Substitutions in a minibinder against a MarR-type protein from Pseudonocardia

The binder covers a surface of helices and connecting loops that combines small nonpolar side chains with hydroxyl groups and a few charges. This surface belongs to an HTH MarR-type domain-containing protein from an unclassified Pseudonocardia.

Target sequence: MGEAGPSGADLLVRAGQLVLGARRARAAEHGLSLTAVRVLEELARAGGGLVQRELAARVRITPPTLTPVLDVLEAAGLATRTTDGVDRRLRRVVITGPGHARLRDAVAATHGPRLPEPPAAHADAVREYLVAVIAFLEQDRRDAPL

Starting binder, 66 residues: DEEEEEEEEREAFFGAARAPLRKNKGSNKALEKELLEAIDIAADEGDPEYLTFLAELLQILMRASQ

The predicted pose of the binder on its target:
Amino acid sequence: MGEAGPSGADLLVRAGQLVLGARRARAAEHGLSLTAVRVLEELARAGGGLVQRELAARVRITPPTLTPVLDVLEAAGLATRTTDGVDRRLRRVVITGPGHARLRDAVAATHGPRLPEPPAAHADAVREYLVAVIAFLEQDRRDAPL
Amino acid sequence: DEEEEEEEEREAFFGAARAPLRKNKGSNKALEKELLEAIDIAADEGDPEYLTFLAELLQILMRASQ
């Protein structure tokens, strides 16, 4: 840190917060939280629905945090909760036809970053660095005591 | 204790919030957007009680907007 400027970590935090905020705003233009978009994406990928705890794990939030998101989705007709055929105390979450349609529009709006392209000479290096940072931090989290 | 207190606050707030939301469908779109963004922040912070509050308010807003 030879200069008095922000660290690389500070820059990553700031850029990440701005990207995330932009994605949240674009999802909200389609009547969805970004969290709800992620929930609908996991449900669509699964094809047959997911038990709520499994869905929470895939979206990386806790089940109590997921419950109110599901309440909103169900109220909007975008997902439903049904009793599991094997264990009646389990609730499966299933995306609806309207949920698929809403997801399709929202994905088109939120997945494309509207970011400047890095210079071509450095694009691979920037990508490789970001991938390495992510891998390092994910490995560090797994190595932390549980 | 705290769960009972939080439930009472939610019930009181929902009653008061529903009346104003029914009167202004145009501004409800802007409020909907703010609630959706706040829900994302609450989800990232892992605050299920606050997120439940926001989700319930959003549902009231959605009903008023129909």

The binder meets the target through its third helix (positions 32 to 44 at the interface) and its fourth (48 to 62). Every substitution is made in the binder's running best, initially the starting design. All structures and outcomes here come from modelling, with no experimental test.

1. What does D40L do, given that D40 lies against target R24, S33 and L34 and hydrogen-bonds to T35 and the backbone of L34 and T35? Predicted affinity decreases, and the variant cannot be placed reliably. Leucine is similar in size, but its side chain accepts no hydrogen bonds, which probably leaves those target groups unsatisfied.

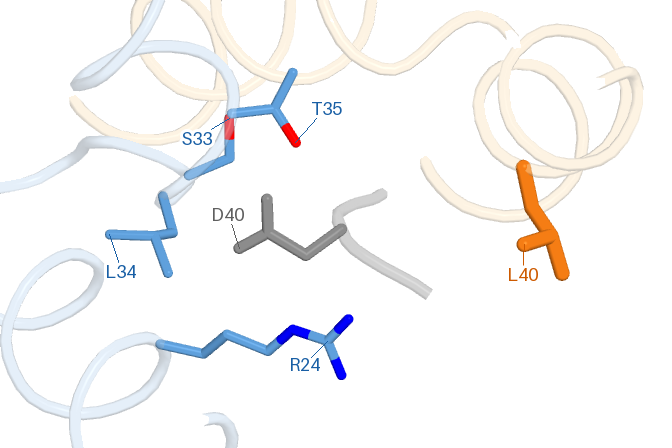
D40L is overlaid on the earlier pose by target R24, S33, L34 and T35, with the old side chain gray, the new one orange and target residues blue. The close-ups each come from a single predicted structure, whose polar contacts are dashed; the discussion ignores those that don't recur across predictions.

2. E32 grazes target G31, and I39 grazes target S33. How do E32N and I39V fare together? The pair scores below the running best, with no dependable binding arrangement. Both side chains get shorter and one loses its charge, but such faint contacts do not explain the result.

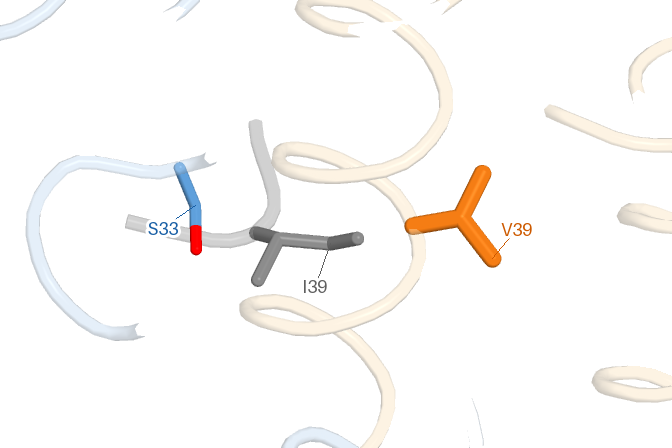
I39V is overlaid on the earlier pose beside target S33.

3. L36 nestles against target A28, G31, L32 and S33. What follows from L36N? The modelled interaction gets weaker, and the binder's position becomes uncertain. Target alanine and glycine leave room for a nonpolar side chain to approach closely, and a polar amide probably suits that space less well.

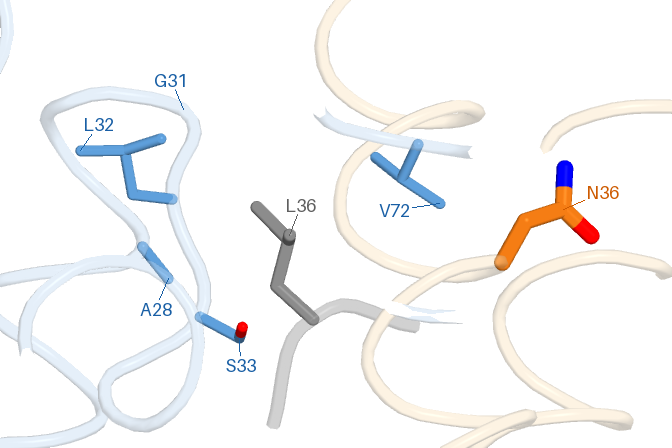
L36N is overlaid on the earlier pose with target A28, G31, L32, S33 and V72.

4. What happens with K33Y, L36R and A55M, where K33 rests on target A25 and A28, L36 on the patch around target G31, and A55 on target P68? The predicted effect is negative, and no trustworthy pose emerges. Arginine may be hard to bury at 36, or the bulkier tyrosine and methionine may crowd the surface.

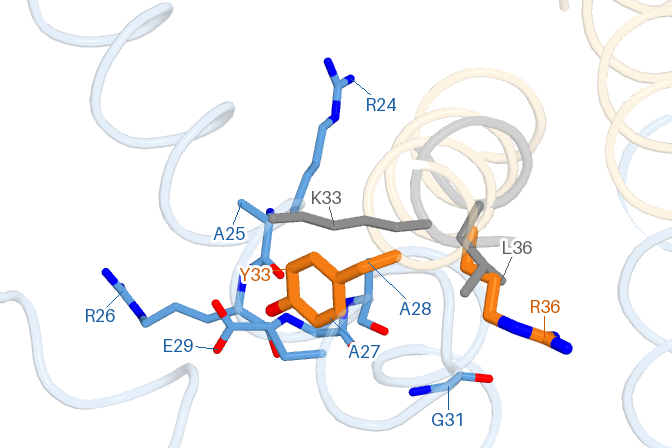
L36R and K33Y are overlaid on the earlier pose along target R24 to E29 and G31.

5. E32 skims target G31, L36 covers the surrounding patch, and L58 leans on target V72. How does the binder respond to E32K, L36A and L58M? Predicted affinity falls, and the docking is unreliable. Alanine would leave much of leucine's space empty, though the charge reversal and the more flexible methionine could also contribute.

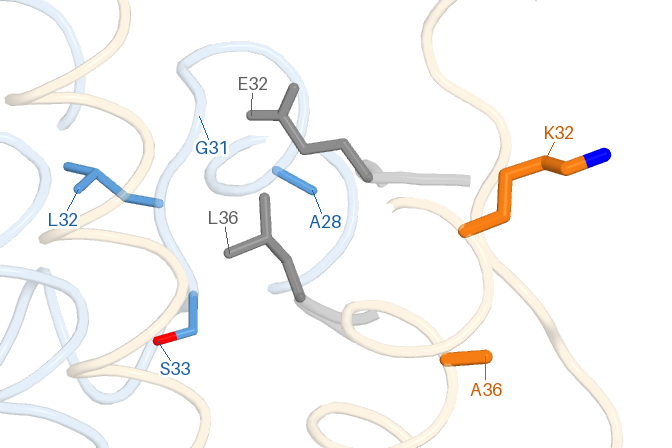
L36A and E32K are overlaid on the earlier pose near target A28, G31, L32 and S33.

6. A43 lightly touches target T35, I61 and T65, T52 sits against target P68, and M62 brushes target V72 and A75. What comes of A43V, T52Q and M62I? The set is predicted to be advantageous and becomes the running best. V43 settles against target T35 and T65, I62 reaches target A76, and Q52 only grazes target P68. E37 gains target A25, L51 trades target V69 for T65, and P48 leaves target P64. The branched nonpolar side chains may fit more snugly, but no substitution can be credited separately.

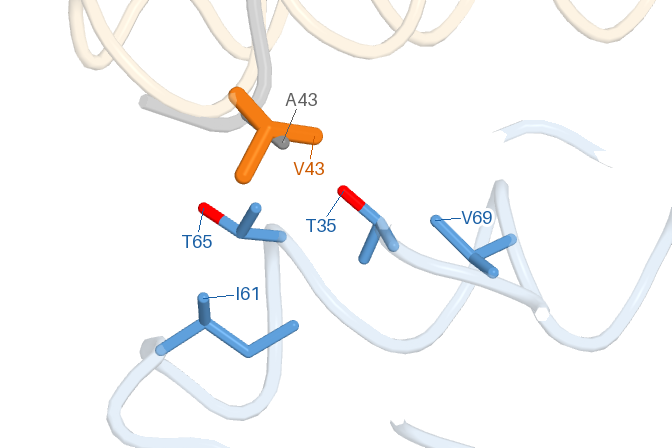
A43V is shown with target T35, I61, T65 and V69.

7. K33 now contacts target A28 and E29, E37 contacts target R24 and A25, and D44 forms a salt bridge with target R24. What is the effect of K33I, E37F and D44K? The modelled interaction gets much weaker, leaving no credible pose. Both acidic residues are removed and a positive charge now occupies the salt-bridge position, so repulsion from target R24 is a plausible contributor.

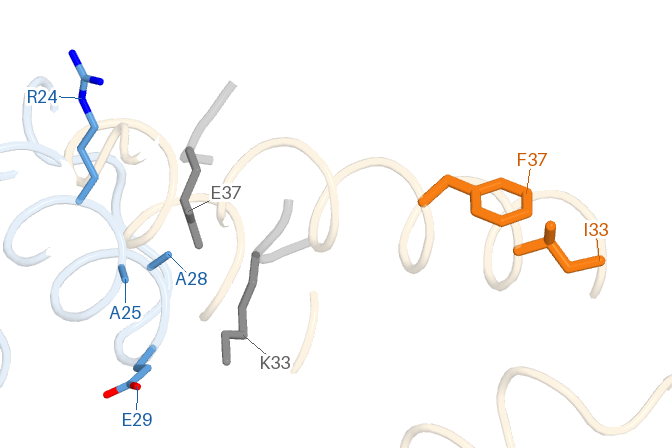
E37F and K33I are overlaid on the earlier pose by target R24, A25, A28 and E29.

8. How do E32R, L36P and I41V fare, when E32 just reaches target G31, L36 fills the patch there, and I41 just reaches target R24? They score below the running best, and their placement is doubtful. Proline lacks leucine's reach and disrupts helical hydrogen bonding, making it a likely but unconfirmed cause.

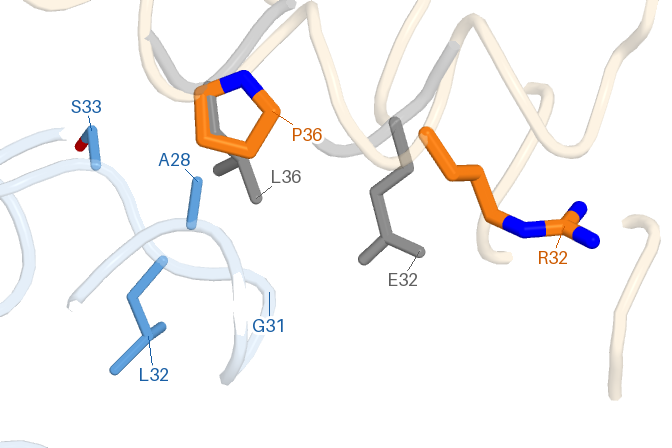
L36P and E32R are shown with target A28, G31, L32 and S33.

9. E32 brushes target G31, Q52 brushes target P68, and I62 rests on target A76. What do E32S, Q52R and I62S do? Their predicted effect is negative, with no reliable model of the complex. Serine offers little nonpolar surface in place of isoleucine, which may account for part of the decline.

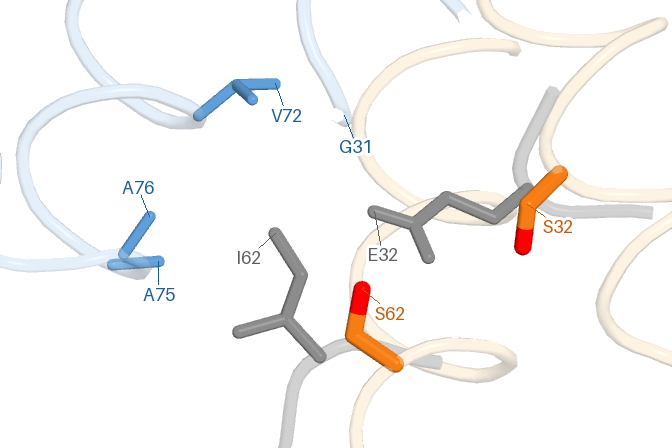
I62S and E32S are shown with target G31, V72, A75 and A76.

10. E37 lies along target R24 and A25, while I39 now presses on target S33. What results from E37D and I39L? Predicted affinity decreases sharply, and the pose is uncertain. Although both changes look conservative, aspartate has less reach and favors helices less than glutamate, and leucine branches differently from isoleucine. Either could matter.

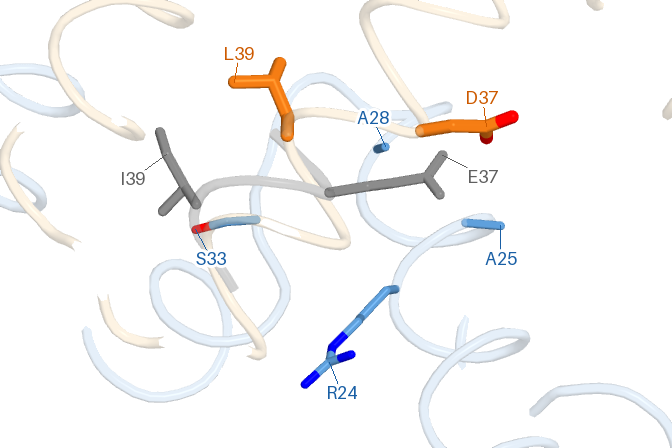
E37D and I39L are overlaid on the earlier pose near target R24, A25, A28 and S33.

11. What if E37D, at the contact with target R24 and A25, comes with L51V and A55Y, where L51 touches target T65 and P68 and A55 touches target P68? The combination is predicted to be severely damaging, and the binder finds no convincing position. Valine may fall short and tyrosine may be too bulky, but E37D, shared with trial 10, is also a suspect.

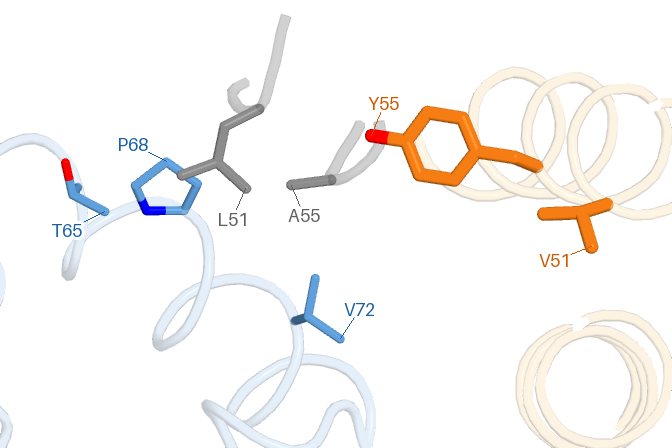
A55Y and L51V are overlaid on the earlier pose with target T65, P68 and V72.

12. L51 sits against target T65 and P68. What does L51E do alone? It scores far below the running best and cannot be docked with confidence. Leucine suits the proline ring and threonine methyl group, whereas a carboxylate would probably pay heavily for shedding water there.

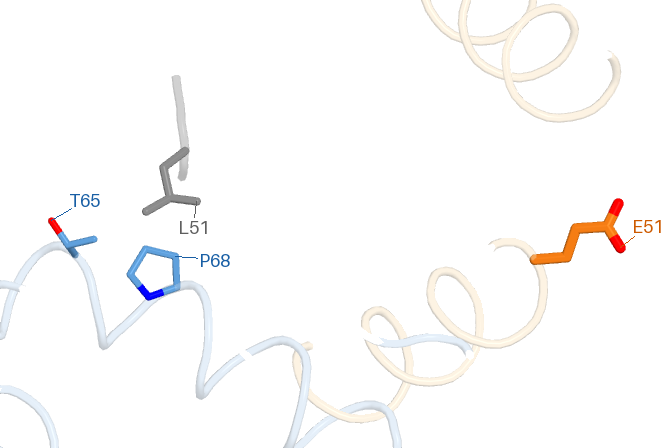
L51E is overlaid on the earlier pose beside target T65 and P68.

13. With E37 against target R24 and A25 and A55 against target P68, what follows from E37Q and A55I? The predicted effect is strongly negative, and the arrangement is unresolved. Glutamine keeps glutamate's length but lacks its charge, while isoleucine adds bulk. Lost attraction and crowding are both possible.

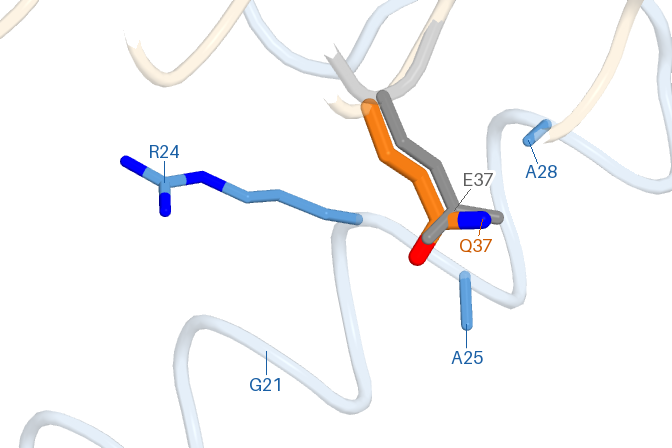
E37Q is shown with target G21, R24, A25 and A28.

14. E37 contacts target R24 and A25, D40 hydrogen-bonds to target L34 and T35, and A55 meets target P68. How do E37M, D40T and A55N fare? Predicted affinity drops steeply, with no secure pose. Threonine probably cannot reproduce the carboxylate's hydrogen bonds, consistent with trial 1, although the lost charge at 37 and the larger polar group at 55 may also count.

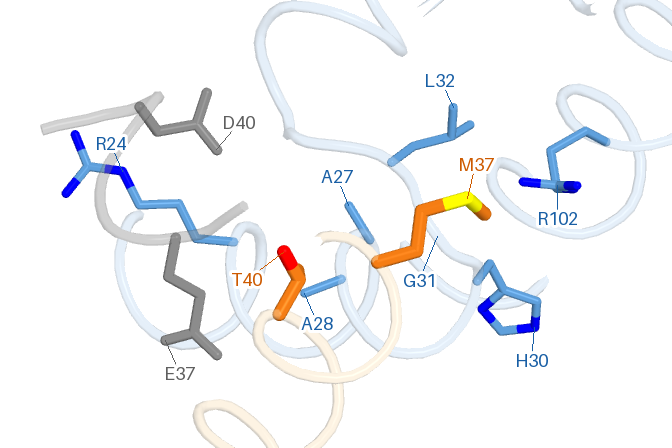
D40T and E37M are overlaid on the earlier pose with target R24, A27, A28, H30, G31, L32 and R102.

15. P48, near the start of the fourth helix, has no lasting target contact in the running best. What does P48E do? The modelled interaction gets much stronger, and this variant becomes the running best. E48 only grazes target T62, P64 and T65, and E37 loses its contact with target R24, so the contacts do not explain so large a gain. Glutamate might help through its charge or by changing how the helix begins.

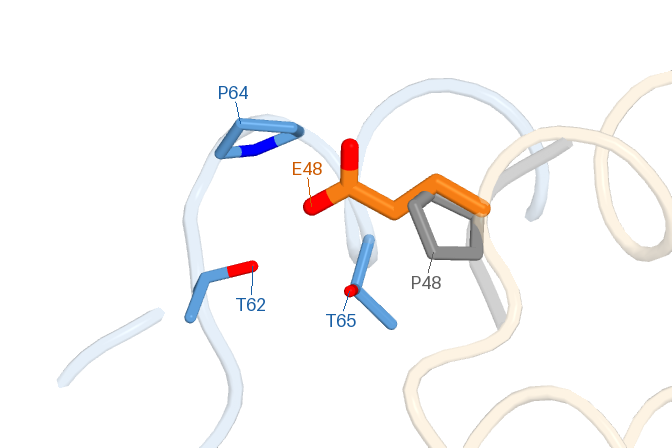
P48E is shown with target T62, P64 and T65.

16. L51 rests on target T65 and P68, and Q52 skims target P68 and D71. What comes of L51E with Q52K? The pair scores below the running best, and the binder shifts. E51 hydrogen-bonds to target T62, including its backbone, and T65, while K52 leans on target T62. E32 and L36 gain target V72, and I41 gains target R24, but K33 leaves target A28 and L36 leaves A28 and G31. The new hydrogen bonds apparently do not repay the lost packing, which fits the preference for leucine in trial 12.

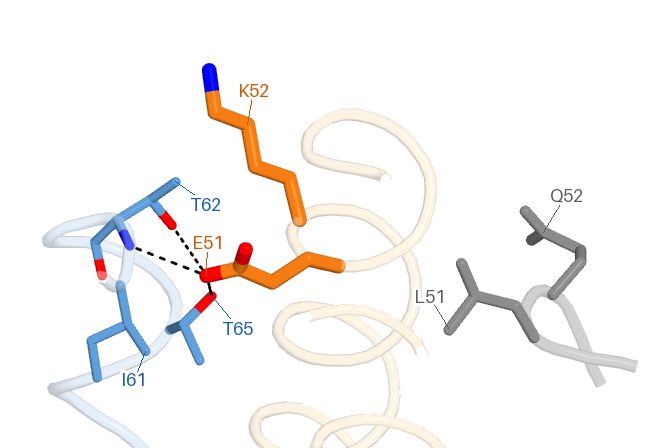
L51E and Q52K are shown with target I61, T62 and T65, with the old binder overlaid on the new pose.

17. A30, in the third helix, has no persistent target contact, and D44 forms a salt bridge with target R24. What do A30E and D44E do? Predicted affinity increases, and both are carried forward. E30 makes no lasting contact, E44 keeps the salt bridge, and E37 regains target R24. The longer side chain at 44 may meet the arginine more comfortably, but the added charge at 30 could also help.

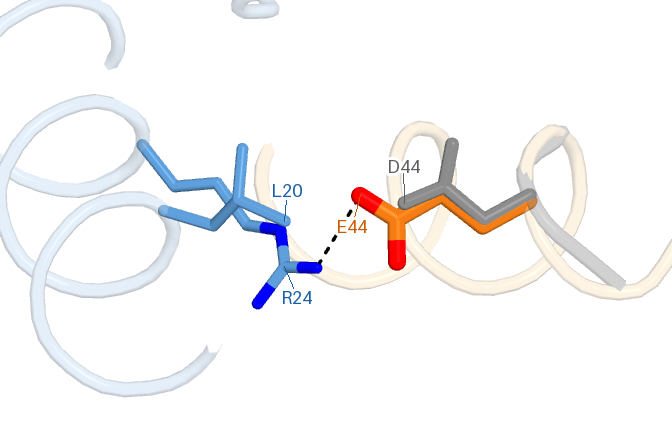
D44E is shown with target L20 and R24.

The overall best design carries A30E, A43V, D44E, P48E, T52Q and M62I. It scores far above the start, and its interface is modelled with confidence.

Final binder: DEEEEEEEEREAFFGAARAPLRKNKGSNKELEKELLEAIDIAVEEGDEEYLQFLAELLQILIRASQ

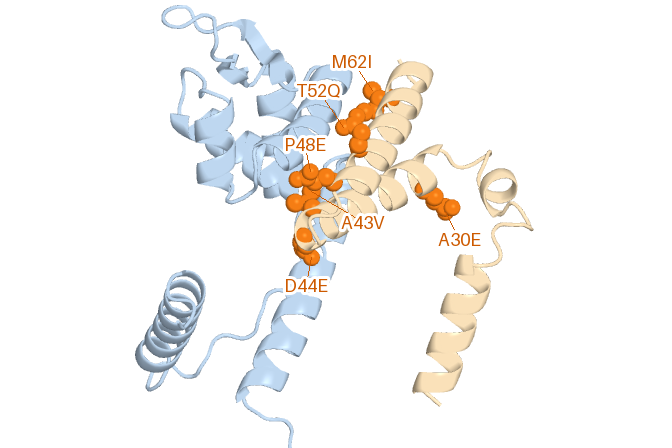
The whole final complex shows the target in pale blue, the binder in pale orange, and side chains that differ from the start as orange spheres.

The predictions favor acidic binder residues around target R24: D40 to hydrogen-bond with target L34 and T35, E44 for the salt bridge, and E37 alongside. They also favor nonpolar packing, with L36 on the patch around target G31 and L51 on target T65 and P68. Glutamate is clearly preferred to proline at 48, for uncertain reasons.

Less directly supported are V43 on target T65, a small A55 on target P68, L58 on target V72 and I62 on target A76. At the edges, K33 meets target A28 and E29, Q59 lies on target D71, V72 and A75, and Q66 hydrogen-bonds to the backbone of target A75.

Single substitutions argue against leucine at 40, asparagine at 36 and glutamate at 51. Combined ones suggest also avoiding a positive charge at 44, a shorter or uncharged residue at 37, and extra bulk at 55.